The target is the sex-regulated protein janus-A from Tenebrionidae, the darkling beetles, and the sequence used here may be one domain of it. Its binding site spans several strands and the adjoining loops, and is rich in lysine and arginine.

Target sequence: MSVIPQVADADIDPNGVFKYILIKLTCPNSDGKIEEKNIVRGYASCPYHSDINDKVTEELQNLKSAKTIRDWRTKVLGGGRINHDSEAKNIKVYGYSQGYGKADHEITVEILKKKYCDYNITWSDEGY

The starting binder, a 123-residue nanobody: EVQLVESGGGVVQPGGSLRLSCAASGFTFSTNDMYWYRQAAGIERELIASIYDDGDTDYVDSVKGRFTISRDNSENTMYLQMNSLRAEDTGLYYCASVIWYGTPRTDRAEFYWGQGTLVTVSS

Co-folded model of the target and the binder:
Amino acid sequence: MSVIPQVADADIDPNGVFKYILIKLTCPNSDGKIEEKNIVRGYASCPYHSDINDKVTEELQNLKSAKTIRDWRTKVLGGGRINHDSEAKNIKVYGYSQGYGKADHEITVEILKKKYCDYNITWSDEGY
Amino acid sequence: EVQLVESGGGVVQPGGSLRLSCAASGFTFSTNDMYWYRQAAGIERELIASIYDDGDTDYVDSVKGRFTISRDNSENTMYLQMNSLRAEDTGLYYCASVIWYGTPRTDRAEFYWGQGTLVTVSS
């Protein structure tokens, strides 16, 4: 049985400018297969990119404790910032993480477009 | 080298019992979740029981109440106690684990399987 759909592709705060990370999630499933996907997480409550990863670890640990997933590994692929205006339906993805490096923001935008399909979503390699 | 070696299979009458063992080596047993799968002829391999590194367990409905998975981390061994066996329990029983490899650039996971031990339930 597939377990990857039970982990949200994107979870970001609805408004503001905040740090984000792009993560490769790897999960074994009950069919004896390895599932992988990239996920996006970003929260204003996290002053450092590493704080976001700590929060994601807690999310995944809770899912394991609830037996929704069995095991997991994450690899942070990079970070940046998101400017999210939910009233205007605008998202901008930019910047980088000093600790994790710059994420491939184009990948992040493709993920966000699936959840925010009625938004204007842009990215830039510049910014901080 | 990762090795998983099952033992304890055999021929048993309906209603009988068997205890399977899985001896593990080549990885850190105590920090890995372990699994029992079975495969009947012509059917895909089926997960039947899981035991997590903290000792918690999970079972599919078809074996709940009849099978008990356990582990002994000091012996690097997992067990499956099978009671009230039925004809439909006949098959090859595999132990499995997931082994995580890598560095930040090459991080990956693979399932490892034993060779299987045959359980035949017949009169």

On the target, the site runs through K24, T26, P28 to I34, E36 and T68 to K75, with K64 and K67 alongside. Numbering is sequential along each chain and follows no antibody scheme. All structures and effects on binding are computed rather than measured, so they may be mistaken.

The first step changes F to L at position 111, in the binder's CDR3, and predicted affinity decreases sharply. F111 lies against the target's P28, G32, K33 and I34, whereas the leucine variant cannot be placed reliably on the target. A smaller, branched side chain probably covers this patch less well than a flat ring. The starting design is retained.

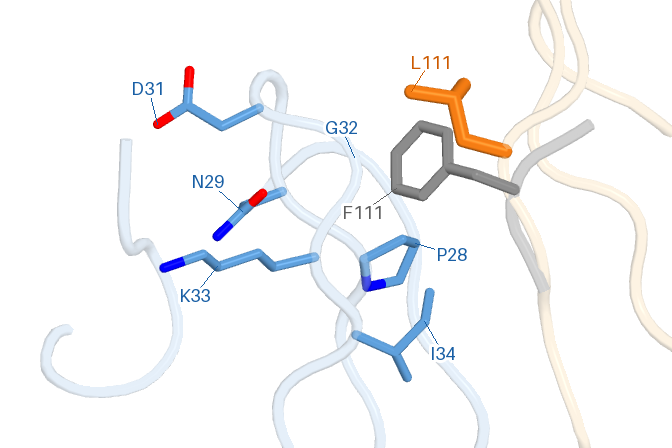
F to L at position 111 beside target P28, N29 and D31 to I34, with the old side chain in gray, the new one in orange and target residues in blue. Throughout, dashed lines are the polar contacts of just the one model drawn; the description keeps to bonds found in a majority of the models.

The second step combines D to N at position 33, in CDR1, with F to Q at position 111, and comes out far behind in the prediction. Binder D33 forms a salt bridge with target K64 but also sits near the like-charged D71. The variant has no dependable bound structure, so this step alone cannot separate the two edits, and the pair is dropped.

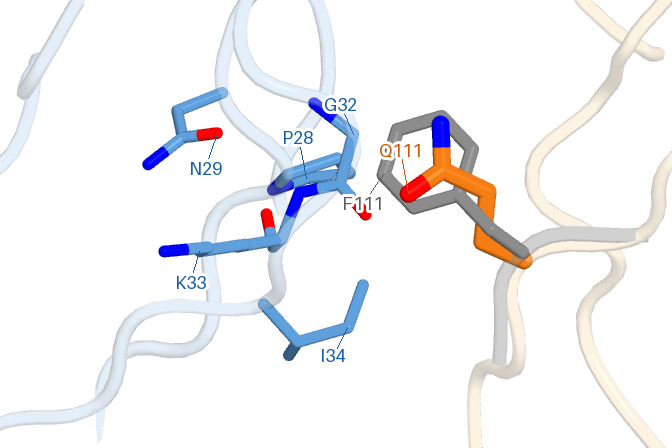
F to Q at position 111, laid onto the earlier design's pose, with target P28, N29, G32, K33 and I34.

Made alone, D to N at position 33 is predicted to strengthen binding. The asparagine gives up the salt bridge to target K64 and only grazes R70 and D71, which suggests that relieving repulsion from D71 is worth more than the bridge. It also points to the glutamine as the likely problem in the previous step. The N33 variant becomes the best design so far.

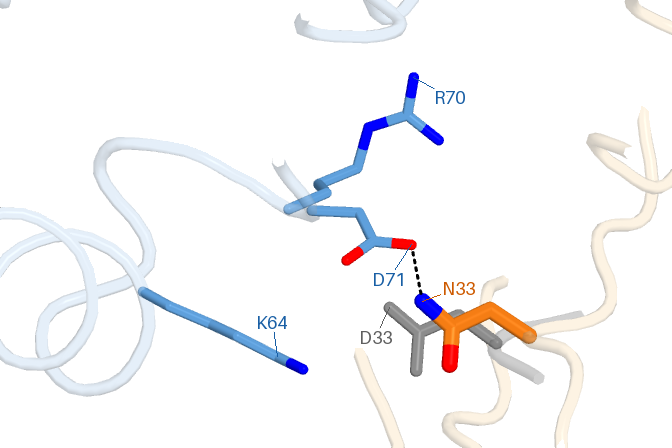
D to N at position 33, with target K64, R70 and D71.

With W to N at position 100 and E to I at position 110, both in CDR3, predicted affinity decreases greatly. Binder W100 rests against target T26, P28, D71, W72 and R73, while E110 only brushes I34. No reliable arrangement emerges for the variant. Losing the broad indole ring is the likelier cause, though the edits are not separated, and neither is kept.

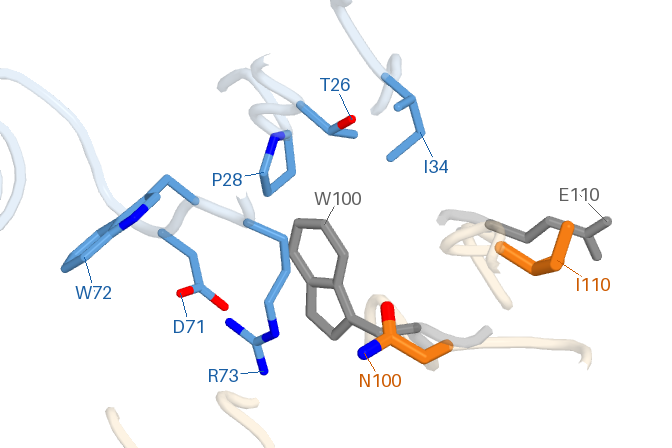
W to N at position 100 and E to I at position 110, laid onto the earlier pose, with target T26, P28, I34 and D71 to R73.

Changing D to L at position 107, in CDR3, leaves predicted affinity about the same. Both residues make a backbone hydrogen bond to target K24. The aspartate leans on K75 and the leucine on R73, while binder D58 gains contact with target K67. The exchange appears roughly even, and D107 stays.

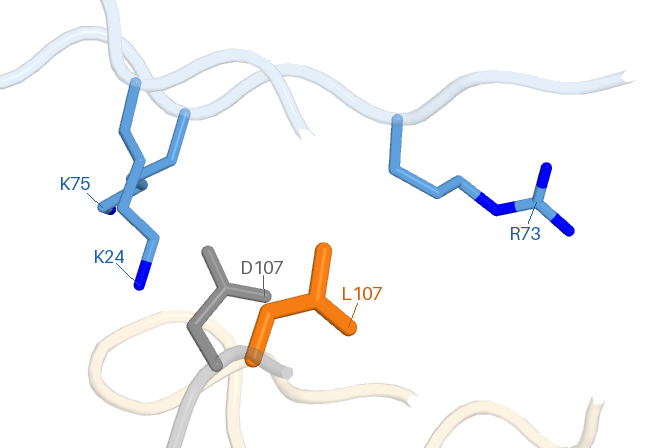
D to L at position 107, with target K24, R73 and K75.

The next step, G to E at position 102 with T to S at position 106, comes out ahead in the prediction. Neither CDR3 position has a stable target contact beforehand. Afterwards E102 still has none, S106 lightly touches target K24, T26, E36 and K75, and binder T103 gains a backbone hydrogen bond to K75. The loop may settle better against this basic strand, but neither edit can be credited alone. Both are carried forward.

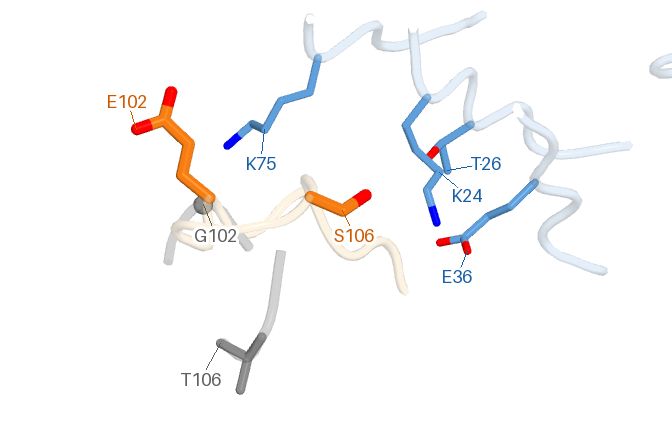
T to S at position 106 and G to E at position 102, with the old binder laid onto the new pose, beside target K24, T26, E36 and K75.

In CDR2, Y to D at position 52 with T to Y at position 57 comes out level in the prediction. The packing of Y52 against target K64 and R70 gives way to a salt bridge with K64, which may compensate. Position 57 keeps its backbone hydrogen bond to target K67 with either side chain. Neither edit is adopted.

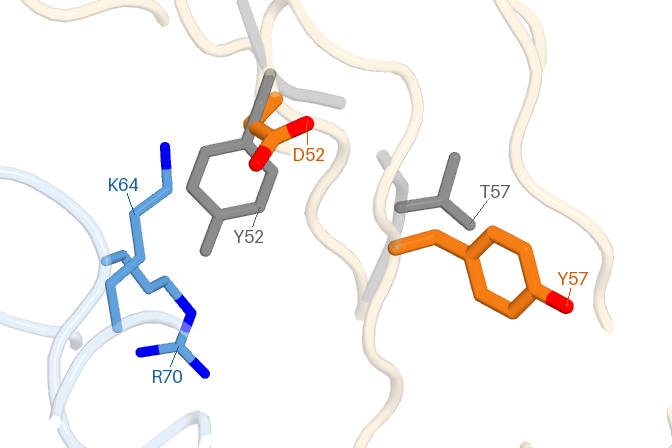
Y to D at position 52 and T to Y at position 57, with target K64 and R70.

When D to L at position 107 is made in the design carrying E102 and S106, predicted affinity increases. Here the aspartate touches target R73 and forms a salt bridge with K75, whereas the leucine lies along R73, T74 and K75 and makes a backbone hydrogen bond to K24. Elsewhere, binder Y35 and L47 gain contact with target I69, and Y52 hydrogen-bonds to the backbone of R70. In exchange, binder L47, Y52 and D56 lose contacts with R70, K64 and K67, respectively.

The same edit is neutral in the earlier background, so its value seems to depend on the surrounding loop. With E102 nearby, a second acid may be unnecessary. L107 joins the best design so far.

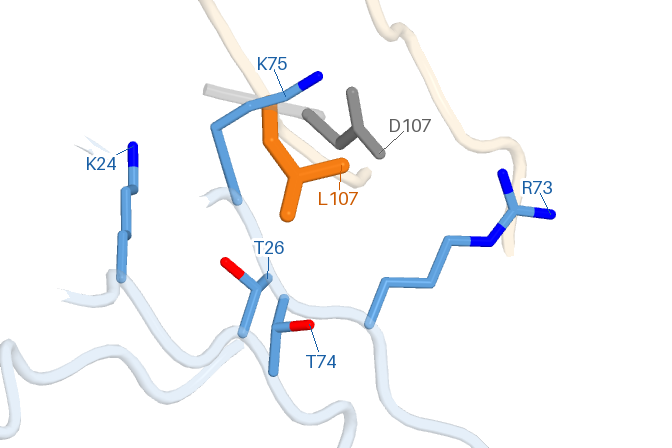
D to L at position 107, with target K24, T26 and R73 to K75.

Pairing E to M at position 102 with A to R at position 109 is predicted to weaken binding severely. In the best design so far, E102 now forms salt bridges with target R73 and K75, and A109 sits against I34. The variant has no trustworthy placement. Methionine cannot make those bridges, and arginine brings bulk and positive charge to an already basic site, so either could be responsible. Both are discarded.

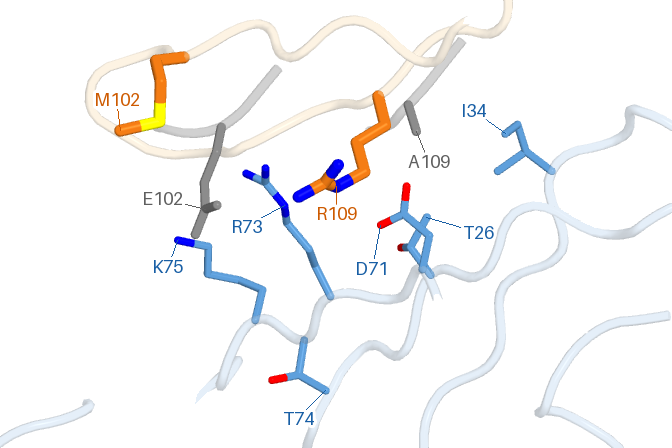
A to R at position 109 and E to M at position 102, laid onto the earlier pose, with target T26, I34, D71 and R73 to K75.

After W to T at position 100, predicted affinity decreases steeply. The tryptophan spans target T26, P28, D71, W72 and R73 and hydrogen-bonds to D71, but the threonine holds no lasting contact. The binder shifts: its Y35 and L47 leave target I69, L47 meets R70, and D56 switches its salt bridge from R70 to K67. The large ring therefore appears to anchor the pose, and W100 is retained.

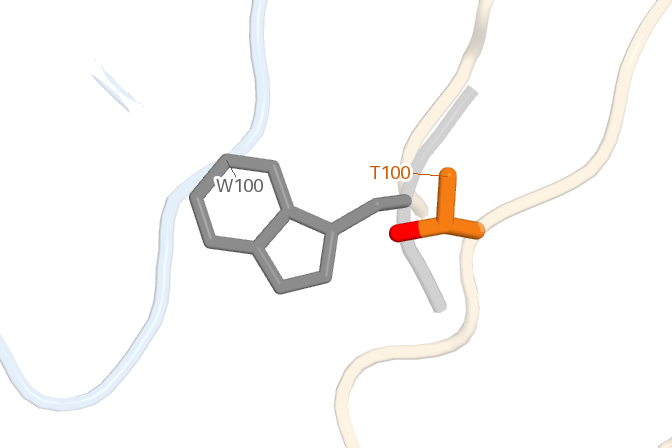
W to T at position 100, with the old binder laid onto the new pose and no target residue close enough to be drawn.

Applied to the best design so far, F to L at position 111 comes out behind in the prediction. Of the ring's contacts with target P28, G32, K33 and I34, leucine keeps only G32, and binder E102 loses its salt bridge to R73. The penalty is milder than in the first step, perhaps because the rest of the interface now holds better. F111 stays.

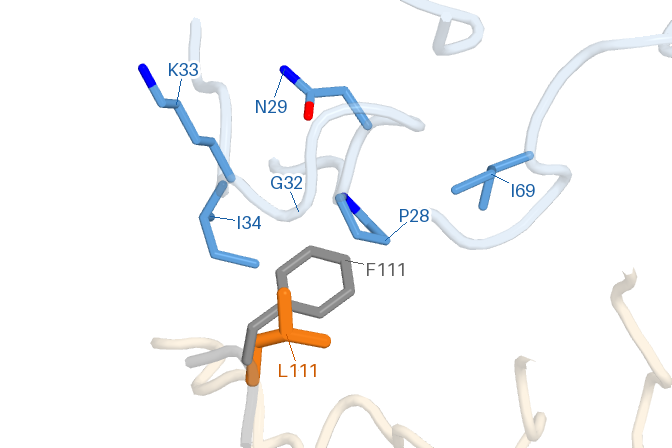
F to L at position 111, with target P28, N29, G32 to I34 and I69.

Together, L to Y at position 107 and F to D at position 111 are predicted to weaken binding greatly. The edits replace both the leucine along target R73 to K75 and the ring over P28 and I34, and no credible complex results. A charge on that largely nonpolar patch is a plausible cause, although the tyrosine's share is unknown. The pair is set aside.

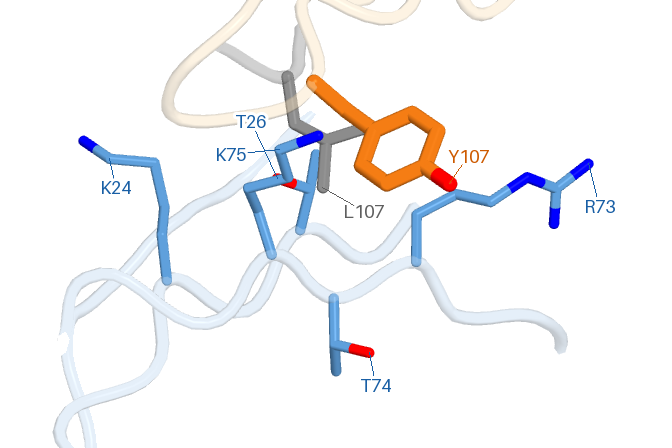
L to Y at position 107, with target K24, T26 and R73 to K75.

With T to S at position 31 and E to D at position 102, predicted affinity is essentially unchanged. Position 31, in CDR1, makes no persistent contact in either form. D102 preserves the salt bridges to target R73 and K75, suggesting that charge matters more here than length. The edits are not carried forward.

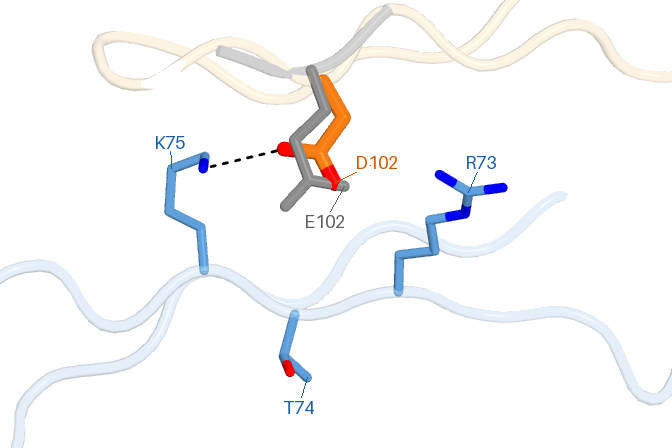
E to D at position 102, with target R73, T74 and K75.

The step from L to I at position 107 ends about even in the prediction. Isoleucine keeps the backbone hydrogen bond to target K24 and the packing against R73 and K75, though not T74. Binder Y35 and L47 lose target I69, and Y37 loses its hydrogen bond to the N29 backbone, while D56 regains its bridge to K67. These shifts seem to cost little overall, and L107 remains.

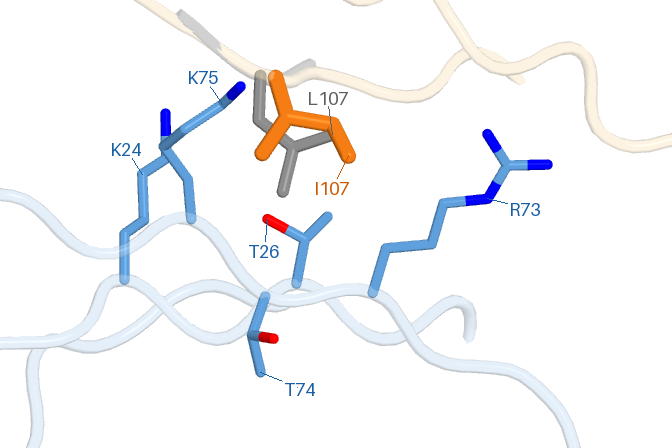
L to I at position 107, with target K24, T26 and R73 to K75.

Changing A to S at position 109 is predicted to weaken binding. The alanine's methyl group rests on target I34, whereas serine only skims T26 and I34. Binder V98 picks up contact with I34, and the same I69 and N29 contacts disappear as in the previous step. Since those losses bring no evident penalty there, a polar hydroxyl beside I34 is the likelier explanation. A109 is kept.

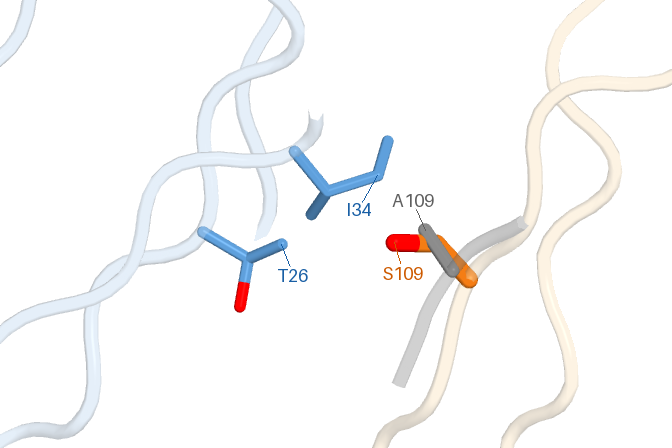
A to S at position 109, with target T26 and I34.

Combining N to S at position 32 with L to T at position 107 makes no clear difference to predicted affinity. Neither residue at position 32 engages the target steadily. T107 keeps the backbone hydrogen bond to target K24 but packs only against R73, and the I69 and N29 contacts again lapse. Leucine's broader packing thus seems insufficient to explain its advantage over aspartate, and removal of the charge may matter more. The best design so far is unchanged.

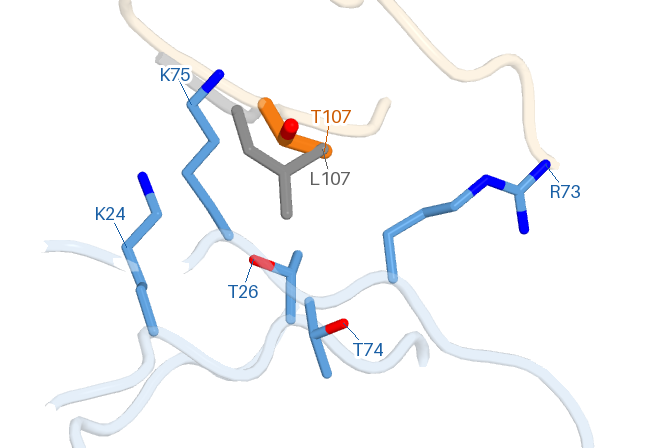
L to T at position 107, with target K24, T26 and R73 to K75.

For Y to N at position 52, predicted affinity holds about steady. The tyrosine lies against target R70 and hydrogen-bonds to its backbone, while asparagine scarcely reaches K64 and R70. Binder D56 moves its salt bridge from R70 to K67, and Y35 and L47 lose I69. The contacts do not explain why this costs so little. Y52 stays.

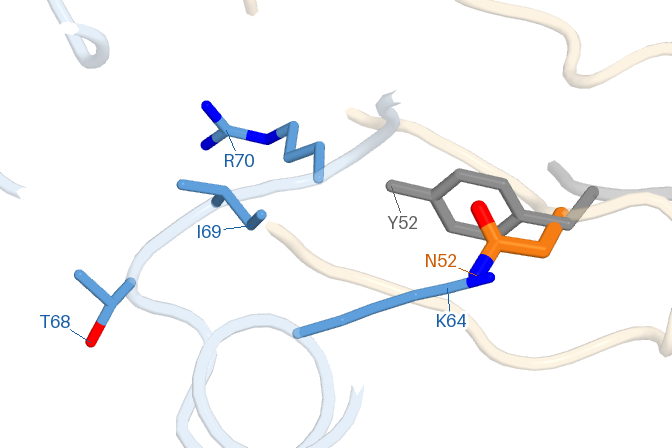
Y to N at position 52, with target K64, T68, I69 and R70.

The best design of the series carries D to N at position 33, G to E at position 102, T to S at position 106 and D to L at position 107. It comes out far ahead of the start in the prediction, and its interface is modelled with moderate confidence.

Its sequence: EVQLVESGGGVVQPGGSLRLSCAASGFTFSTNNMYWYRQAAGIERELIASIYDDGDTDYVDSVKGRFTISRDNSENTMYLQMNSLRAEDTGLYYCASVIWYETPRSLRAEFYWGQGTLVTVSS

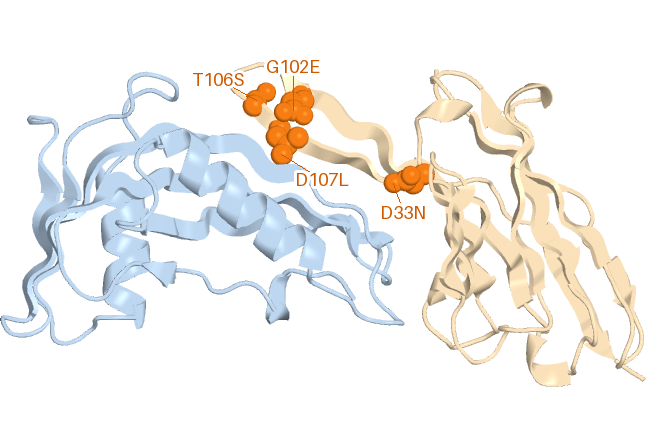
The whole final complex, with the target in pale blue, the binder in pale orange and the side chains that differ from the start as orange spheres.

Against this target, the predictions favor a CDR3 that covers the surface around P28 and I34 with tryptophan at binder position 100, phenylalanine at 111 and a small nonpolar residue at 109. Around that core, they favor neutral asparagine at 33 beside target D71. An acid at 102, either E or D, pairs with target R73 and K75, although its benefit is not separated from that of serine at 106. In that setting, position 107 does best uncharged, with L, I and T about equal. Positions 31, 32, 52 and 57 tolerate the replacements tried. The predictions argue against smaller or polar replacements for the two CDR3 rings at 100 and 111, a polar side chain against target I34, and a negative charge next to target D71.